# Designing a minibinder for a Rikenellaceae peptidase domain

The target was a peptidase S24/S26A/S26B/S26C domain-containing protein from Rikenellaceae.

Target sequence: MKRTVPNRMLFAETRDQLLAGREVVVRVLGQSMLPFFRSGSRITLRPLREGDLRRGHVVLGETDNGHFVVHRILTVGDERVTLLGDGNTVGTETIPRERIYGIVDCGRLHLWLAERWMRLRPLRRYPLAILRRICRK

Starting binder: QSDYEAFKQYIQQQVELAEKLGLNKLEFPFYLAIGSSGDDPDADANDEEVEFDEDAPPEPPPV

Structure prediction before any mutation:
């Protein structure tokens, strides 16, 4: 029998499993992390460990409003972390460090490319417009 | 049984499979909606609904 749940429940369950120390493999839907994660691709989320909160890492976090996001770290402050989706140019989130629950497993090449992508933030809208048309289906 | 209760039971089946296999990794055979396009990072992702088949057998994580 097919059923539906709000996406925030899937996020909340993912959080709970990460806080319990488990890794979670899930497919993503949406374009907020283009070009690195296309809709339908598989990601592995793992529990947060000491030293993981660094620029360029992709994390699962929850805003003060209770909205979950999976976005890339731009900056790490003493108490808060600023995130931006790879497919976005202006819509940042600033989240308390304690509301970051896990990290997406990525290789060193991915992180090197991500740094280049972050440096291109003012210009990324042009390739993203092309990619959104190609990935619209 | 509500959709919420069915979802929790299905997740528990995934947890039980992982524990039976001695794994610390779960497969969630769902699509996690991470956001719509553009510069509206708060739009839609958390408010979208995702489907699951409560009768689908639990899946082990990839090796």
């Amino acid at each position: 029998m097919k059923r539906t749940v709000p996406n925030r429940m899937l996020f909340a369950e993912t959080r709970d499993q990460l806080l319990a120390g488990r890794e979670v493999v899930v497919r993503v839907l949406g374009q907020s992390m283009l070009p690195f994660f296309r809709s339908g691709s598989r990601i592995t989320l793992r529990p947060l460990r000491e030293g993981d909160l660094r620029r360029g890492h992709v994390v699962l976090g929850e805003t003060d409003n209770g909205h979950f996001v999976v976005h890339r770290i731009l900056t790490v402050g003493d108490e808060r972390v600023t995130l931006l989706g790879d497919g976005n140019t202006v819509g940042t989130e600033t989240i308390p460090r304690e509301r970051i629950y896990g990290i997406v497993d990525c290789g060193r090449l991915h992180l090197w490319l991500a740094e280049r992508w972050m440096r291109l933030r003012p210009l990324r809208r042009y390739p993203l417009a092309i990619l959104r048309r190609i990935c619209r289906k | 049984q509500s959709d919420y209760e069915a979802f929790k039971q299905y997740i528990q089946q995934q947890v039980e499979l992982a524990e039976k296999l001695g794994l610390n990794k779960l497969e969630f055979p769902f699509y996690l909606a991470i956001g719509s396009s553009g510069d509206d990072p708060d739009a839609d992702a958390n408010d979208e609904e995702v489907e699951f088949d409560e009768d689908a057998p639990p899946e082990p994580p990839p090796v």

None of these binders was made or tested, so every structure and binding effect here is a prediction.

## The central strands and the flanking loops

We began with L32K, G38E and D39S. Binder Leu32 had nestled against target Leu10, Phe11 and Val26, while Gly38 and Asp39 lay by target Asn88. Predicted affinity decreased. Glu38 took over the hydrogen bonds of Asp39, and Ser39 reached target Arg132, but Lys32 left the hydrophobic patch and lost its backbone pairing. A charge probably suited that patch poorly.

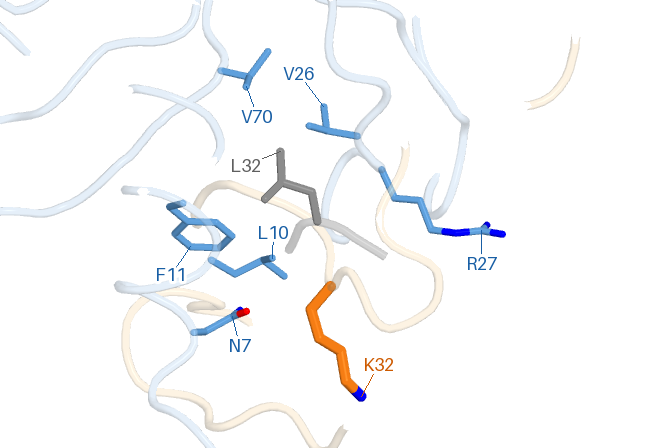
L32K near target Asn7, Leu10, Phe11 and Val26, with the old side chain gray, the new one orange and target residues blue. These views use one predicted model apiece and draw its polar contacts as dashes; the description keeps to bonds found in a majority of the models.

Next came A6I, E27P and E54Y. Binder Ala6 had touched target Arg3, Glu27 had paired with target Arg42, and Glu54 had held target Met1 and Arg3. By the model, this mutant was far less likely to bind. Ile6 still met Arg3, but Pro27 and Tyr54 made no lasting contact. Proline may also have distorted the binder's first strand.

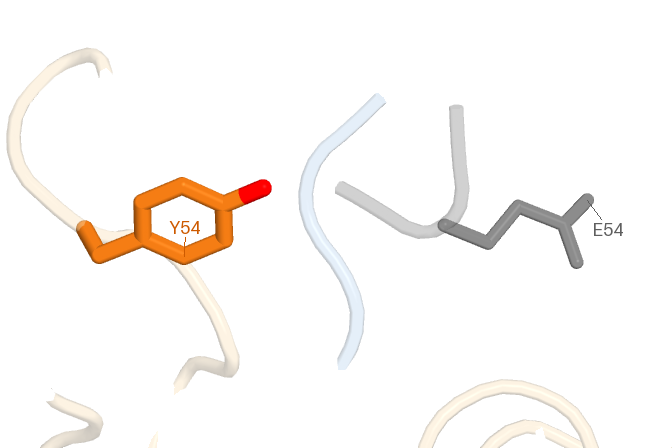
E54Y, with the old binder laid onto the new pose and no target residue close enough to draw.

In A6E, A33I and D55K, we revisited Ala6, beside target Arg3, and changed two residues that had hydrogen-bonded to target Asn7 and Met1, respectively. The combination was expected to hurt. Glu6 gained a salt bridge to Arg3 and Ile33 reached target Leu29, but Lys55 let go. Binder Phe30 also lost a backbone bond, so weaker strand pairing may have outweighed the gains.

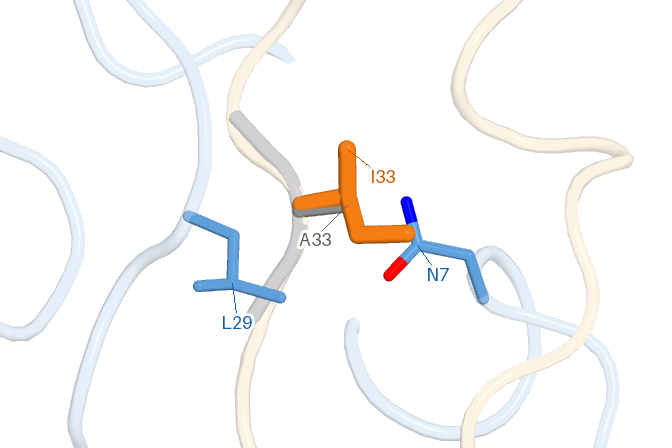
A33I with target Asn7 and Leu29.

Then came Q1H and F52L. Both original residues had hydrogen-bonded to target Arg3 through the backbone, and Phe52 had also rested against it. Predicted affinity fell sharply. The model could not place this mutant reliably, so there were no contacts to explain why.

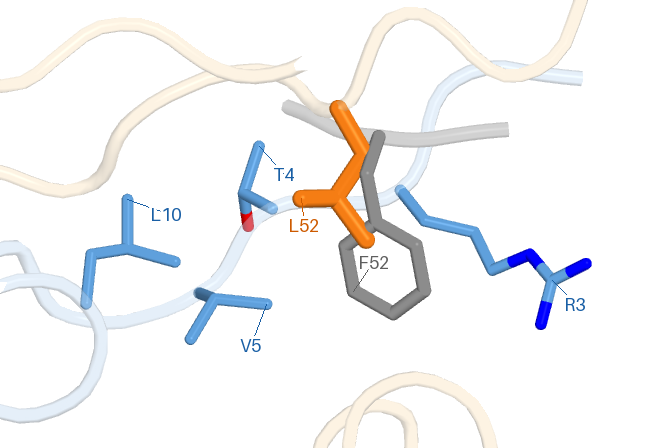
F52L with target Arg3, Thr4, Val5 and Leu10.

The next mutant carried V15I, F28K and E54K. Val15 had only grazed the target, Phe28 had lain among target Leu10, Glu13, Thr14, Val24 and Val26, and Glu54 had paired with target Arg3. It was much less likely to bind, by the model. Again the pose was uncertain. Plausibly, one lysine disliked a largely hydrophobic site and the other repelled Arg3.

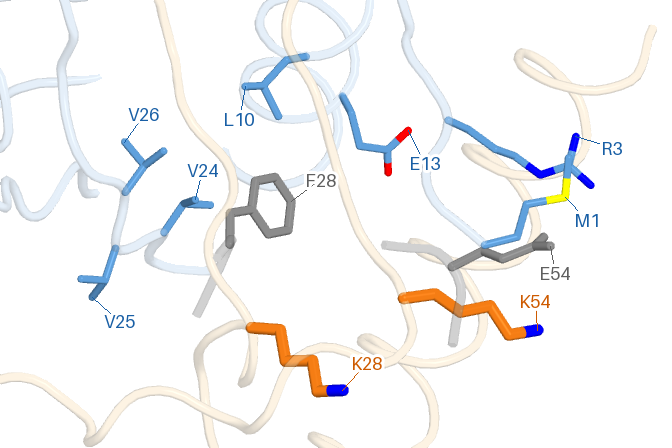
F28K and E54K laid onto the earlier design's pose, with target Met1, Arg3, Leu10, Glu13 and Val24 to Val26.

With K25S and L26Y we moved along the first strand, where Lys25 had covered target Glu23 and Val25, and Leu26 had leaned on target Gln17 and Arg22. These mutations were expected to hurt badly. Tyr26 kept its backbone bonds but lost the side-chain packing, and Ser25 no longer reached Val25. The ring was perhaps too bulky and the serine too short.

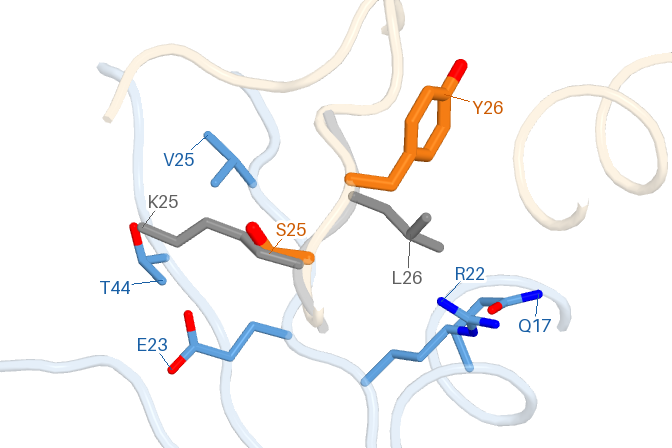
L26Y and K25S with target Gln17, Arg22, Glu23, Val25 and Thr44.

K25H and F28L changed that same lysine and the phenylalanine lying between the target's helix and strand. Predicted affinity went down. His25 touched only target Glu23. Leu28 kept target Val24 and Val26 but lost Leu10, Glu13 and Thr14 on the helix, suggesting that leucine was too small to span the gap.

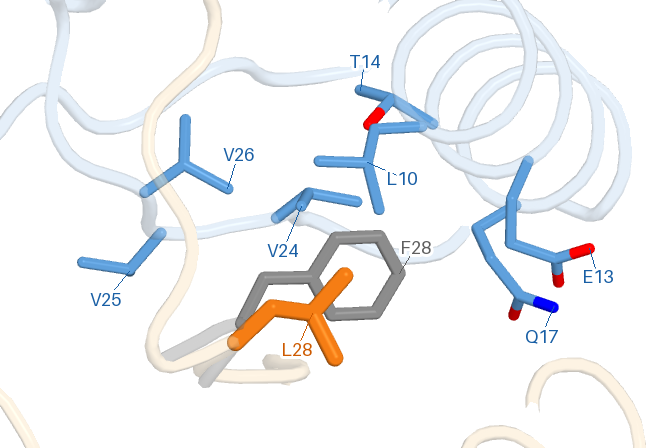
F28L with target Leu10, Glu13, Thr14, Gln17 and Val24 to Val26.

## The binder's C-terminal half

We then tried N46S and E54Y. Asn46 had sat against target His67 and Phe68, hydrogen-bonding to the latter's backbone, and Glu54 had gripped target Met1 and Arg3. The model rated this mutant less likely to bind. Ser46 bonded only to His67, while Tyr54 stayed in contact without a salt bridge. Binder Phe28 also slipped from several helix contacts, so the cost may have been spread out.

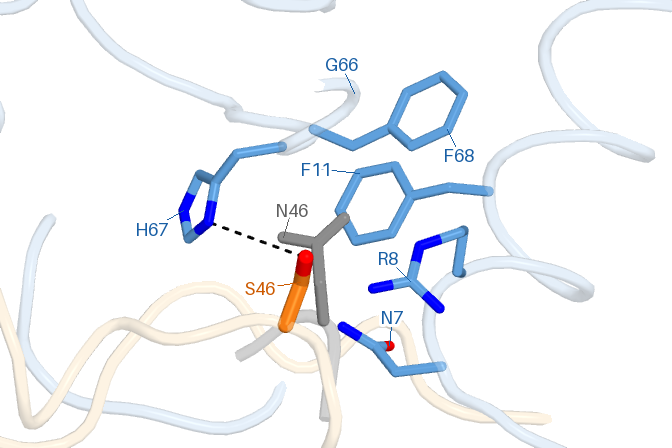
N46S with target Asn7, Arg8, Phe11, His67 and Phe68.

D42M and E51D altered a loop residue with no stable target contact and a strand residue that had touched target Thr4. A decrease in predicted affinity followed. Met42 remained free, and Asp51 hydrogen-bonded to Thr4. These local contacts did not explain the result, though farther away binder Phe28 and Phe30 both lost interactions.

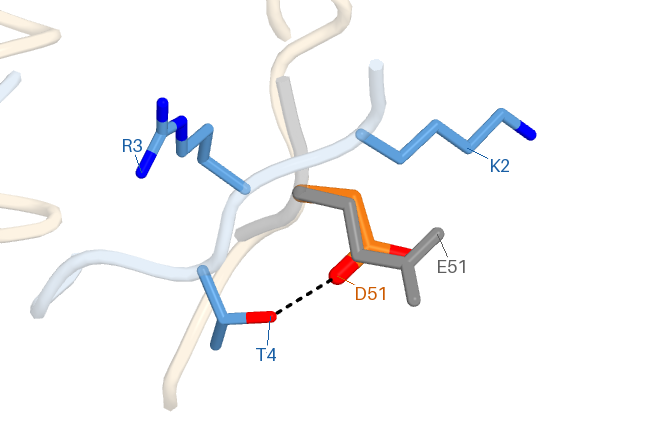
E51D with target Lys2, Arg3 and Thr4.

F52R and E54Q replaced two residues that had both pressed against target Arg3. This pair was expected to hurt a great deal. Arg52 kept only the backbone bond, Gln54 disengaged, and binder Gln1 and Ala6 lost Arg3 too. Adding a positive charge while removing a negative one probably made the site unwelcoming to the target's arginine.

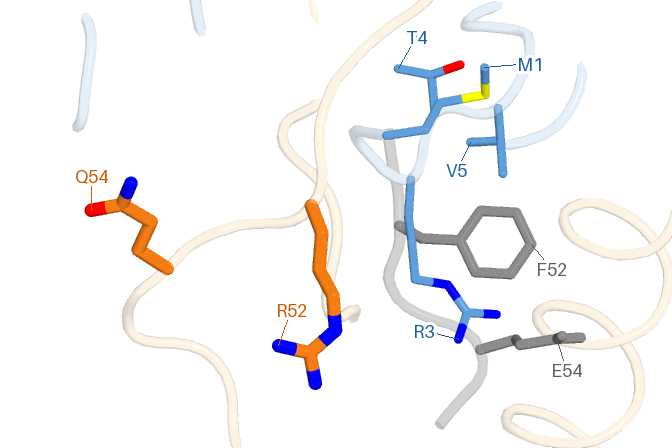
F52R and E54Q with target Met1, Arg3, Thr4 and Val5.

Toward the tail, D55M and P62F changed residues that had contacted target Met1 and Val25, respectively. Binding became less likely, by the model. Met55 merely brushed Met1, and Phe62 moved to target Ser39 and Gly40. The new packing apparently did not repay what was lost, including binder Phe28's contact with target Leu10.

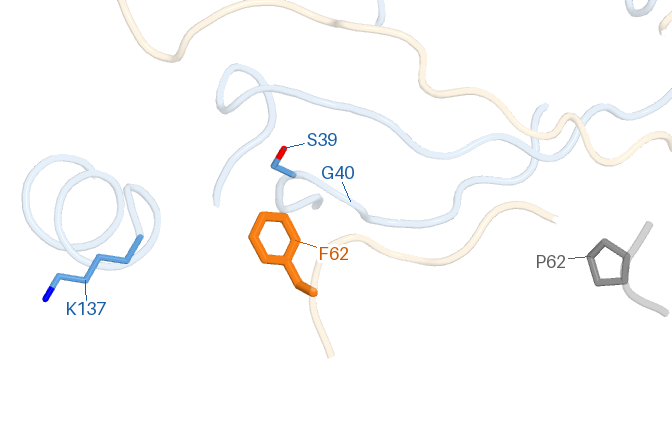
P62F, with the old binder laid onto the new pose, near target Ser39, Gly40 and Lys137.

Next were E48R, E49L and E54P. Glu48 had shared a backbone bond with target Asn7, Glu49 had hydrogen-bonded to target Thr4, and Glu54 had held target Met1 and Arg3. Predicted affinity increased, and this became the best design so far, with all three mutations carried forward. Arg48 kept the backbone bond and reached target Leu29, Leu49 lay against Thr4, and Pro54 against Arg3. Binder Asn46 also gained a backbone bond to Asn7. Added packing and a stiffer loop may have helped, though no mutation was tested alone. Evidently the Glu54 salt bridge was dispensable in this combination.

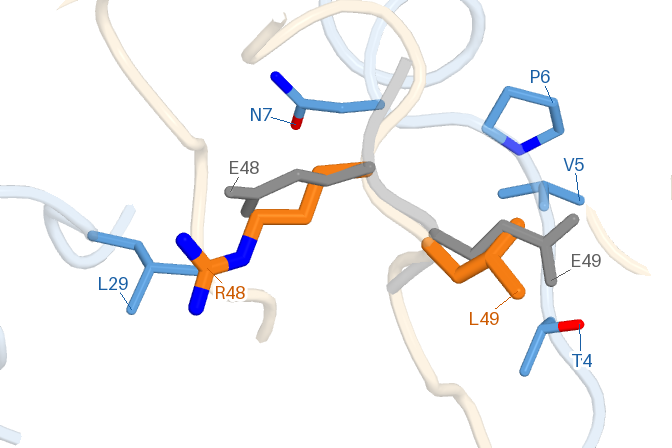
E48R and E49L with target Thr4, Val5, Pro6, Asn7 and Leu29.

## The helix and the hydrophobic center

On that new background we made E19N and F28N. Glu19 had formed a salt bridge with target Arg22, and Phe28 had bridged the target's helix and strand. Predicted affinity dropped steeply from the best design so far. Asn19 offered Arg22 just a hydrogen bond, and Asn28 kept only target Val25 and Val26. A small polar side chain likely left the hydrophobic site unfilled.

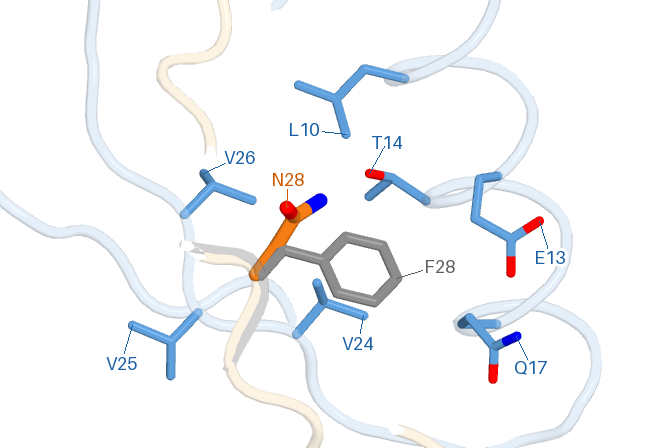
F28N with target Leu10, Glu13, Thr14, Gln17 and Val24 to Val26.

Then came L32M and I34L. Leu32 had contacted target Leu10, Phe11 and Val26, and Ile34 had contacted target Val28, Met33 and Val70. These mutations were expected to help, and both joined the best design so far. Each kept its packing partners and added one: target Thr14 for Met32, and target Ile43 for Leu34, which did give up a backbone bond to target Leu29. Staying hydrophobic while changing shape seemed to fill the surface better.

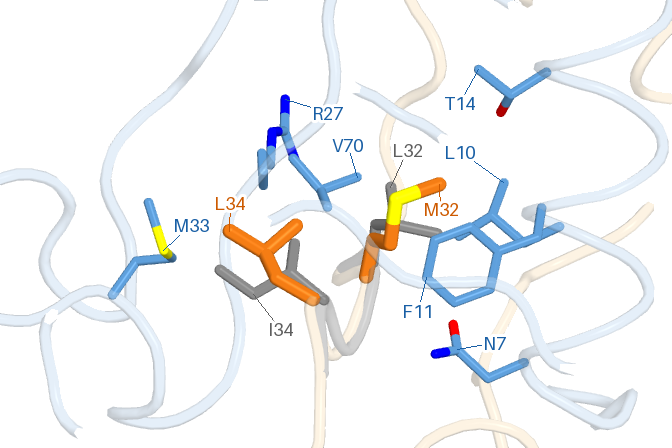
L32M and I34L with target Asn7, Leu10, Phe11, Thr14, Met33 and Val70.

K8R, K25R and L26I followed. Lys8 had touched target Glu13, Lys25 target Glu23 and Val25, and Leu26 target Gln17 and Arg22. Predicted affinity was essentially unchanged, and the mutations were not kept. Arg25 added a salt bridge to Glu23, Arg8 loosened its contact, and Ile26 did what leucine had done. Similar side chains appeared to be tolerated here.

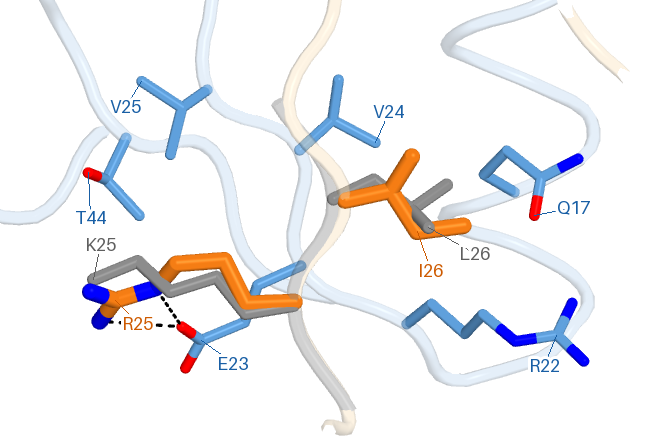
L26I and K25R with target Gln17, Arg22, Glu23, Val25 and Thr44.

We also paired K25R with F28L, changing the lysine over target Glu23 and Val25 and the ring that reached the target's helix. This mutant was less likely to bind than the best design so far, by the model. Arg25 hydrogen-bonded to target Thr44 but approached the like charge of target Arg42, while Leu28 again lost the helix. Since K25R had been tolerated in the previous mutant, F28L was the likelier cause.

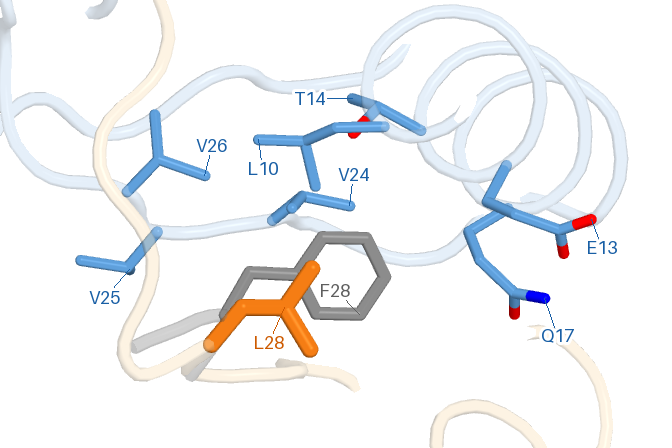
F28L with target Leu10, Glu13, Thr14, Gln17 and Val24 to Val26.

## What this target wants

The best design overall carried L32M, I34L, E48R, E49L and E54P. With a confidently modelled interface, it was predicted to be far more likely to bind than the starting binder.

Final binder: QSDYEAFKQYIQQQVELAEKLGLNKLEFPFYMALGSSGDDPDADANDRLVEFDPDAPPEPPPV

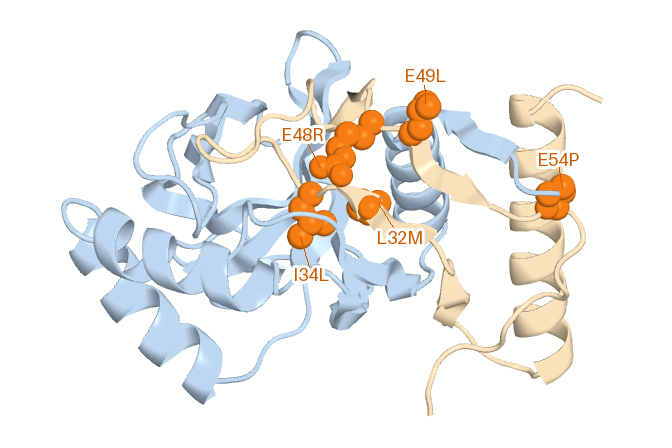
The whole final complex, with the target pale blue, the binder pale orange and the side chains that differ from the start as orange spheres.

The predictions favored backbone pairing along target Glu23 to Leu29 and Arg3 to Asn7, supported by hydrophobic side chains. At binder position 28 they favored phenylalanine, which spanned the target's helix and strand. Flexible Met32 and aliphatic Leu34 together suited the surface running from target Leu10 and Phe11 to Val70, and position 26 accepted leucine or isoleucine.

Around that center, the models favored Phe52 against target Arg3, Asn46 by target Phe68, a long basic side chain at 25, and the combination of Arg48, Leu49 and Pro54. The best design also kept acidic Asp3, Glu19 and Glu27 facing target arginines.

The predictions argued against smaller or polar residues at 28, lysine at 32, tyrosine at 26, proline at 27, and positive charge at 52 or 54 beside target Arg3. Because every mutant combined mutations, these preferences remained inferences, best supported at position 28, where every replacement came with lower predicted affinity.